# Side-chain changes in a minibinder against a DUF177 domain-containing protein

The target was a DUF177 domain-containing protein from a candidate division WOR-3 bacterium.

Target sequence: MKNPLNIPLASLKQGENKLNFELQPHDLDLQLREVAENPSFEFIVGPVAVALAITRSGLRLMVSGSVSYRAKLECSMCACEYEWDFCEPLTAEFLSCDEEVEEPGRRRECDDQGGLHGNWLDLMPMVHDAIHLAVPIAPRCRPDCRGLCPDCGADLNQGQCGCALVAASKTVPGLP

Starting binder sequence: SRSREERERERRFLKELVRAMKEEMGEDFDDDFEEELDEAIERALGIPADELAERIEEHFELIRRRLRRQRRRR

This is the structural model for those sequences.
Amino acid sequence: MKNPLNIPLASLKQGENKLNFELQPHDLDLQLREVAENPSFEFIVGPVAVALAITRSGLRLMVSGSVSYRAKLECSMCACEYEWDFCEPLTAEFLSCDEEVEEPGRRRECDDQGGLHGNWLDLMPMVHDAIHLAVPIAPRCRPDCRGLCPDCGADLNQGQCGCALVAASKTVPGLP
Amino acid sequence: SRSREERERERRFLKELVRAMKEEMGEDFDDDFEEELDEAIERALGIPADELAERIEEHFELIRRRLRRQRRRR
């Protein structure tokens, strides 16, 4: 299947257009090779669901919706592997050009907008960015994760390590 | 105390990176994201400082692209 998020403008009515897609991670990687230096969706488990509402009002295109997926992540606090469901909002505004007679497929000033190319609206770059943006820089397996002991590496979620008793008895380490 | 000084230097570097990006983004900088970064930096996560800096920079580029898609002038 070719890029399902490359939508012909002719298929969009004035007013609201509701579109739903289910994408596989392998298909996403193949279609994004042009956009990203090293695209990878290997952290995604199962399909990616994209729900869009595209409102066309004259030359104005308002895109709203969400992308939902399940990811396999490593907790930045305790290093455990876990799965988490993400839902990231999609929001964009495009202004189509009156210059519809310009050559289609050519990179134009609309490329700075991340998707509008002649008679086509390519929403794949926006979805790619949203998928990666939804994952925190330092993911946590749970909000109250206590992490690892910085001295011995023990998982503090399993209880307290002996380093806590030693740290409580310590004075200033070595005076300068 | 050498290990302490190295951790302080890394923390200072990461905080300065975040400060520079926050200054660039102004009100568009998410407070919840800043809190997440502060915790990651303070807790000495298993992520090396260089790798964390790269993730921060990549994340900011994604936010910048999102903002361009939402902000249009004619």

All structures and outcomes described here were computed predictions, not measurements.

## Round 1: A40V + H59G

The predicted verdict on A40V + H59G was strongly destabilizing for binding. In the parent, here the starting design, H59 on helix 3 lay against target L133 and I137, while A40 on helix 2 grazed target A138. The variant could not be placed reliably on the target. Glycine removes the ring and tends to loosen helices, a plausible cause, although neither change was tested alone.

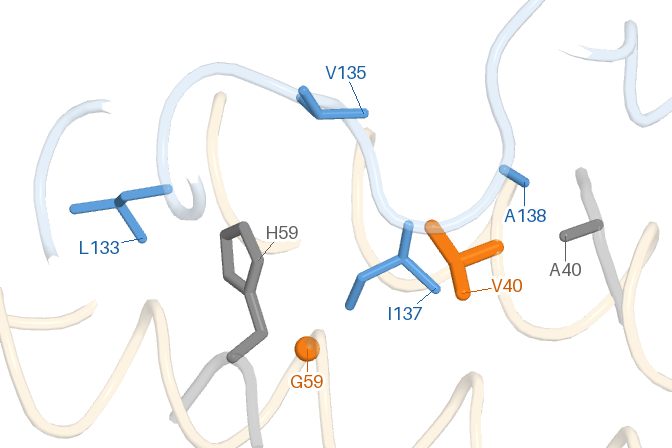
H59G and A40V laid onto the parent's pose, with old side chains in gray, new ones in orange, and target L133, V135, I137 and A138 in blue. Throughout, dashed lines are the polar contacts of just the one model drawn; some don't hold up in repeat predictions, and the text doesn't count them.

## Round 2: E36H + L37M + L45K + L62Y

Following E36H + L37M + L45K + L62Y, the modelled complex was much less stable. The binder's H36 lost the hydrogen bond that glutamate had made to the backbone of target I137, and K45 only brushed target M77, where leucine had rested. M37 still met target I137. Y62 kept leucine's contacts with target D129, H132 and L133, adding target P39 and a hydrogen bond to H132.

The binder also shifted, and its F33, R66 and R69 parted from target I137, E88 and A92, respectively. These scattered losses apparently outweighed the local gains.

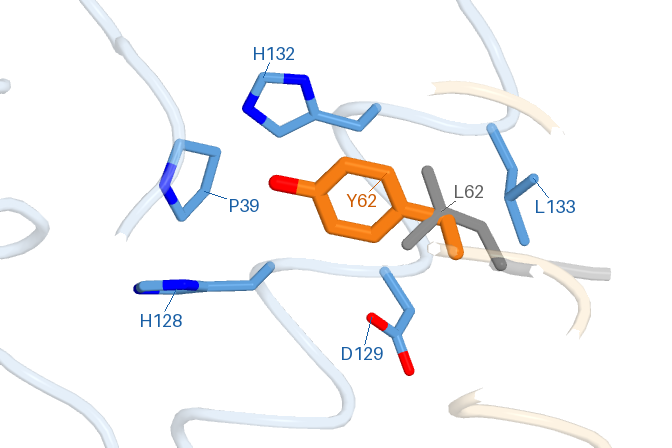
L62Y beside target P39, H128, D129, H132 and L133.

## Round 3: R55L + H59F

The predicted affinity of the R55L + H59F variant was far lower than the parent's. The binder's R55 had lain along target I137 and hydrogen-bonded to its backbone, with H59 spanning target L133 and I137. No dependable binding mode emerged for the variant. Neither new side chain can form hydrogen bonds, so this patch may need polar groups as well as hydrophobic cover.

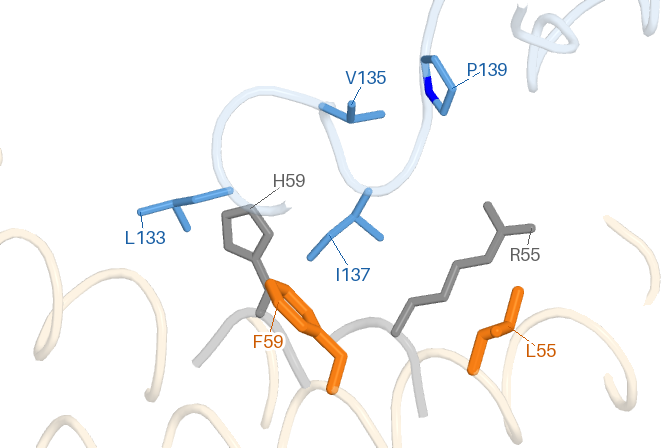
H59F and R55L laid onto the parent's pose, near target L133, V135, I137 and P139.

## Round 4: R43H + E58R

R43H + E58R was a predicted improvement and became the new parent. The binder's R43, on helix 2, had leaned on target M77, whereas H43 made only glancing contact with target M77 and R140. Position 58, on helix 3, had no lasting partner before or after. The contacts did not explain the gain. Removing a positive charge near target R140 may have helped, but the two changes were not separated.

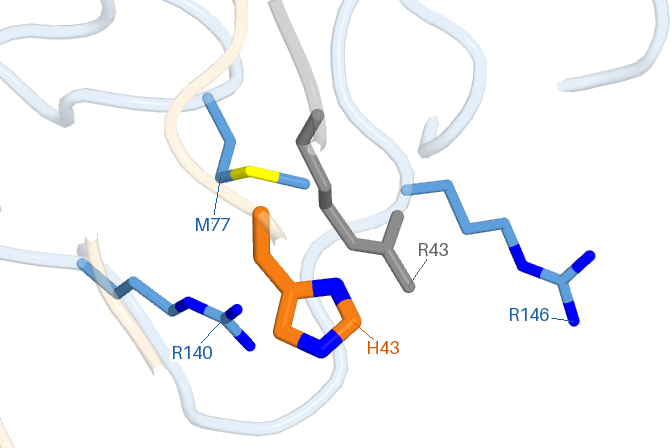
R43H beside target M77, R140 and R146.

## Round 5: E36L

With E36L installed, the design was expected to be an inferior binder. Glutamate at this helix 2 position had touched target P136 and hydrogen-bonded to the backbone of target I137; leucine did neither. New contacts from binder A44 to target S76 and from binder L45 to target P150 seemingly did not make up the difference, and E36 was retained.

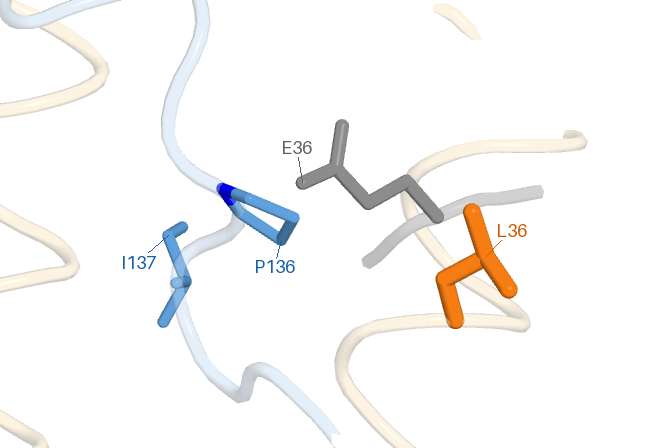
E36L beside target P136 and I137.

## Round 6: H59Y + Q70R

Under H59Y + Q70R, computed affinity went down sharply. The binder's Y59 still met target L133 and I137 and added a hydrogen bond to the L133 backbone, while R70 lay against target T91 as glutamine had. Elsewhere on helix 3, however, R55 lost its packing against target I137, and R66 its salt bridge to target E88. One or both larger side chains may have disturbed the seating of the helix.

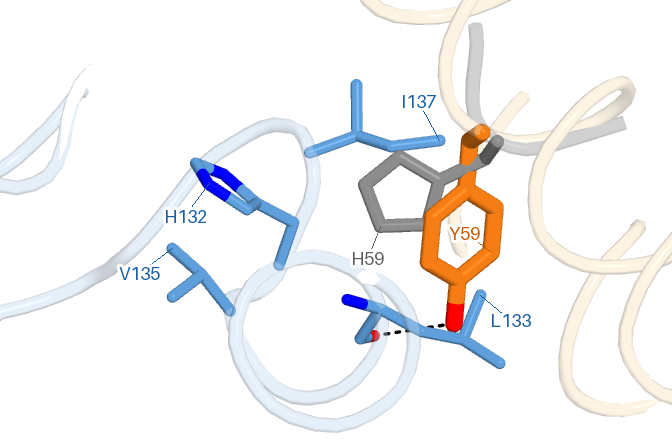
H59Y beside target H132, L133, V135 and I137.

## Round 7: E36I + E39M + A40V + L62F

For E36I + E39M + A40V + L62F, the computed verdict was strongly destabilizing for binding. Two polar links from helix 2 disappeared: the E36 hydrogen bond to target I137 and the E39 salt bridge to target R140. Neither hydrophobic replacement found a steady partner. The binder's V40 made fuller contact with target A138, F62 kept leucine's partners, and R65 gained packing against target D129. The lost polar links offered the simplest explanation, though no single change could be blamed.

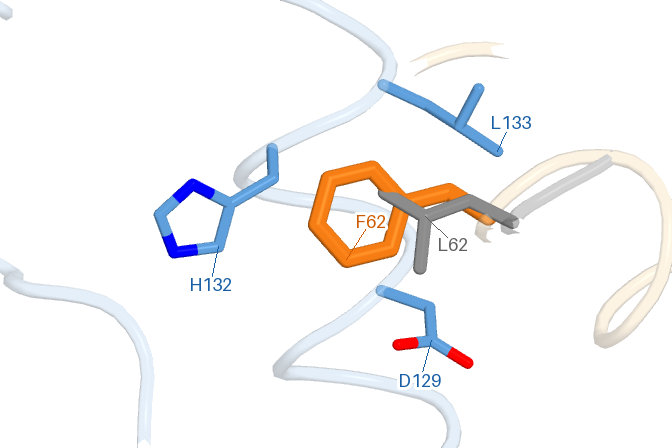
L62F beside target D129, H132 and L133.

## Round 8: R55E + R73K

Following R55E + R73K, the complex was predicted to be far less stable, and its geometry was uncertain. R73, in the binder's tail, had held no persistent contact, and lysine preserved its charge. Suspicion therefore fell on R55E, which shortened the side chain bonded to target I137 and reversed its charge. This agreed with round 3, although neither round isolated position 55.

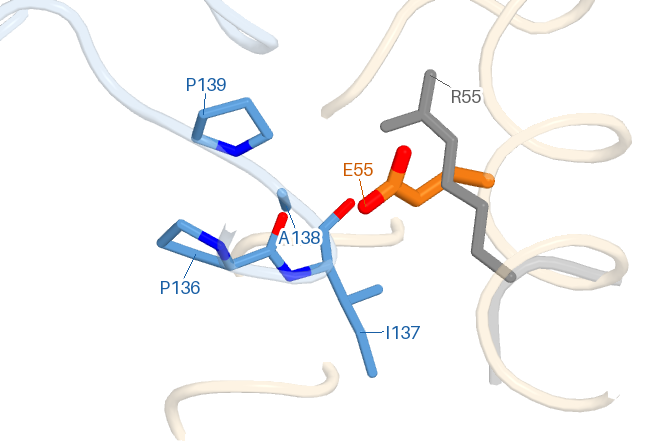
R55E laid onto the parent's pose, near target P136, I137, A138 and P139.

## Round 9: L37Y + E39V

The modelled affinity of the L37Y + E39V variant seemed about the same as the parent's, and the parent was kept. On helix 2, Y37 took over leucine's contact with target I137, while F33 lost its own. V39 gave up the salt bridge and merely skimmed target R140. That bridge was thus either dispensable or offset by the tyrosine, suggesting that its loss alone did not account for round 7.

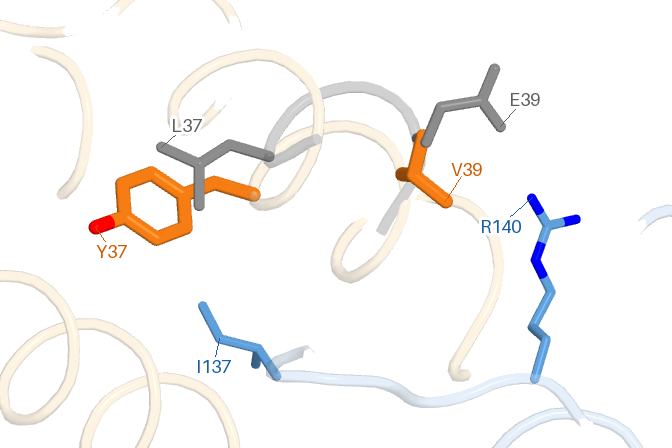
L37Y and E39V beside target I137 and R140.

## Round 10: R72P

R72P was likely a wash for predicted binding and was not carried forward. In the binder's tail, arginine had reached target E93 and Q113, and proline kept only E93. The Q113 contact appeared to matter little, and proline was probably tolerated because the position lay beyond helix 3.

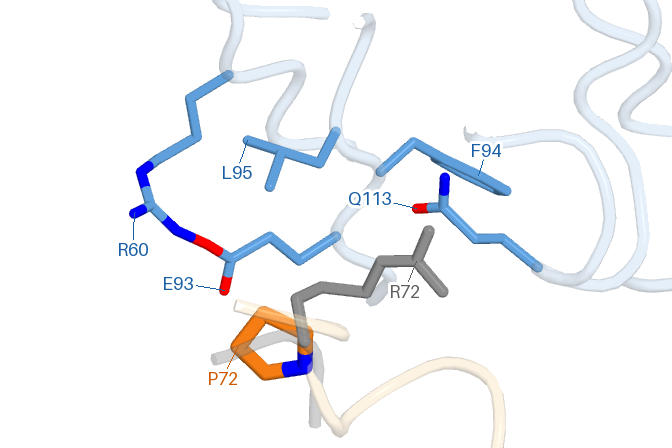
R72P beside target E93, F94, L95 and Q113.

## Round 11: L45A

With L45A installed, the design was predicted to be an equivalent binder, so the parent stayed. L45, in the loop between helices 2 and 3, had met target M77 in the starting design but had no regular partner in this parent. Alanine only grazed target S76. Trimming the side chain presumably removed little of value.

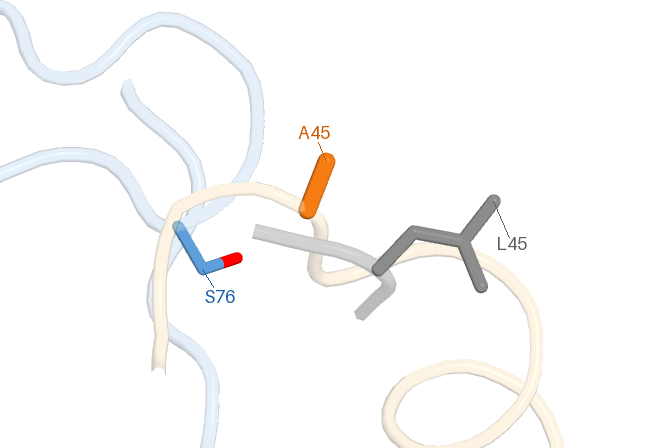
L45A beside target S76.

## Round 12: I63V + R65Q + R69Y + R72Q

Under I63V + R65Q + R69Y + R72Q, expected affinity fell steeply, and the binder's placement became unreliable. In the parent, R65 and R69 on helix 3 had both formed salt bridges with target D129. R69 had also lain against target A92 and M126 and shared a backbone hydrogen bond with target E93. The binder's I63 had scarcely reached target L133, and R72 had already tolerated replacement. Removing both positive charges from around target D129 was therefore the likeliest cause.

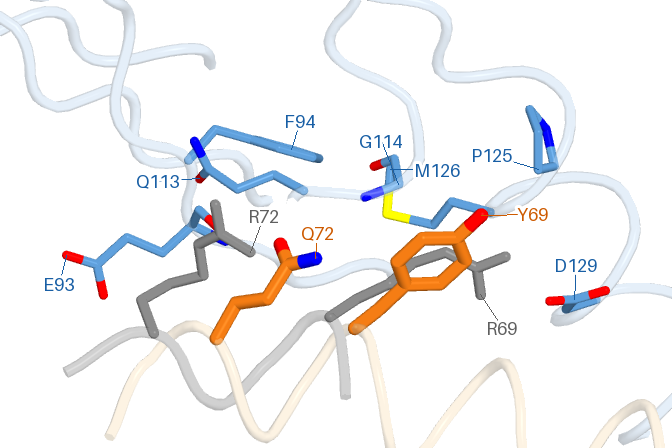
R69Y and R72Q laid onto the parent's pose, near target E93, Q113, M126 and D129.

## Round 13: G46T

The predicted verdict on G46T was stabilizing for binding, and the variant became the parent. Glycine in the binder's loop had hardly met target S76. Threonine hydrogen-bonded to the backbone of target C75 and S76, paired its own backbone with that of S76, and nestled against target S76 through A79. As the only change, it earned the credit. Its hydroxyl and methyl groups probably suited a segment offering both exposed backbone and nonpolar surface.

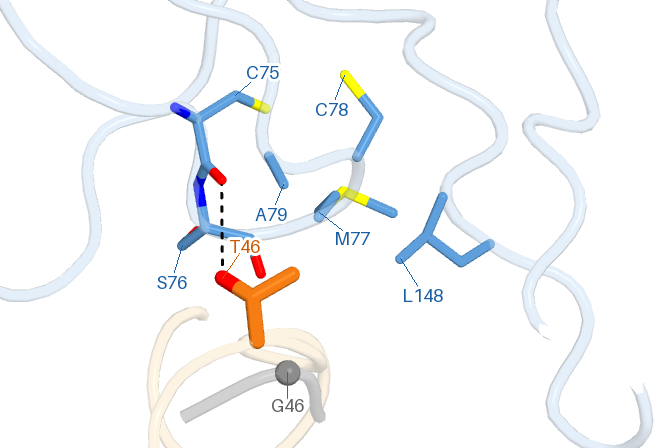
G46T beside target C75, S76, M77, C78 and A79.

## Round 14: L45A

Following L45A, now made next to T46, the modelled complex was about equally stable, and leucine was kept. In this parent, the backbone of L45 hydrogen-bonded to that of target S76. Alanine preserved the bond, as might be expected of an interaction that uses no side-chain atoms.

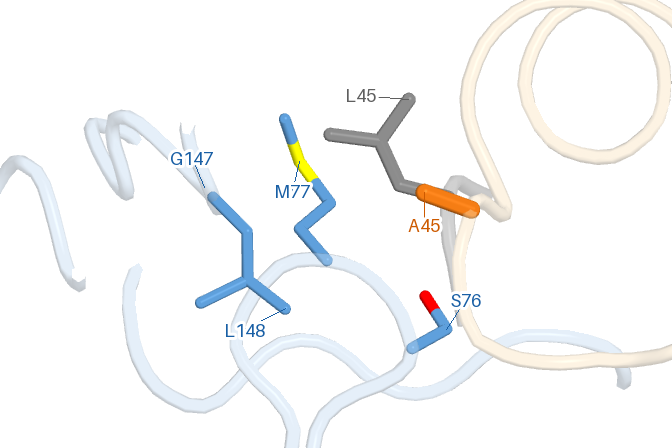
L45A beside target S76, M77, G147 and L148.

## Round 15: K22R + L52M + I56M + I63Y

The computed affinity of the K22R + L52M + I56M + I63Y variant was higher than the parent's, and all four changes were kept. On helix 3, M52 settled against target I137, which leucine had only brushed, and M56 maintained contact with the same residue. Y63 touched target L133 less than isoleucine had, and position 22 on helix 1 stayed out of the interface.

Helix 2 traded contacts. A40 gained target I137, while H43 gained a backbone hydrogen bond to target S76 and closer contact with target R140. F33 lost target I137, and E36 lost both target P136 and its hydrogen bond to I137. Flexible methionines may have fitted better around target I137, but no change was tested separately.

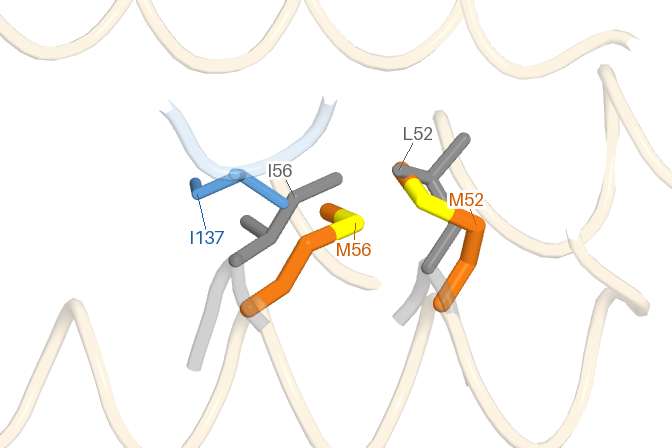
I56M and L52M beside target I137.

## The resulting design

The round 15 variant was the best overall, with a confidently modelled interface and predicted binding far better than at the start. It carried K22R + R43H + G46T + L52M + I56M + E58R + I63Y.

Final binder sequence: SRSREERERERRFLKELVRAMREEMGEDFDDDFEEELDEAIEHALTIPADEMAERMERHFELYRRRLRRQRRRR

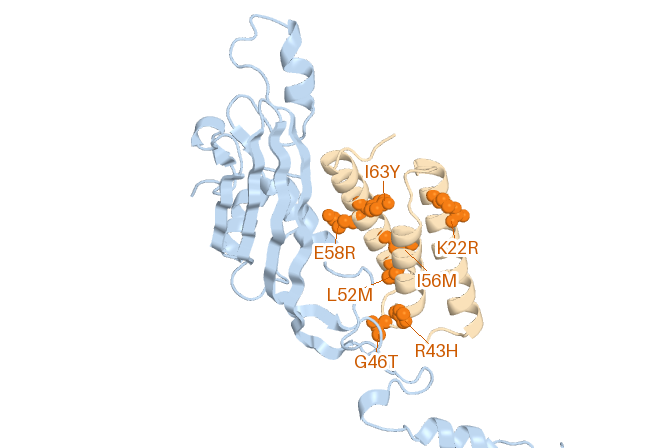
The whole final complex, with the target in pale blue, the binder in pale orange, and side chains that differ from the start as orange spheres.

## What the predictions favored

The predictions favored nonpolar cover around target I137, supplied by binder A40, M52 and M56, together with R55 bonding to its backbone and H59 bridging to target L133. Further along helix 3, they favored leucine at 62 against target D129, H132 and L133, and arginines facing the acids: R65 and R69 for target D129, and R66 for target E88. In the binder's loop, a small hydrogen-bonding threonine at 46, against target S76 and M77, gave the only gain traceable to a single change.

Binder positions 45 and 72 tolerated alanine and proline, respectively, and 37 and 39 tolerated a joint change. Leucine at 36 was disfavored, although the final design managed without the E36 hydrogen bond. The predictions argued most strongly against variants that replaced R55 or H59, put an aromatic ring at 62, or removed R65 and R69 together, though each of these warnings rested on changes made in combination.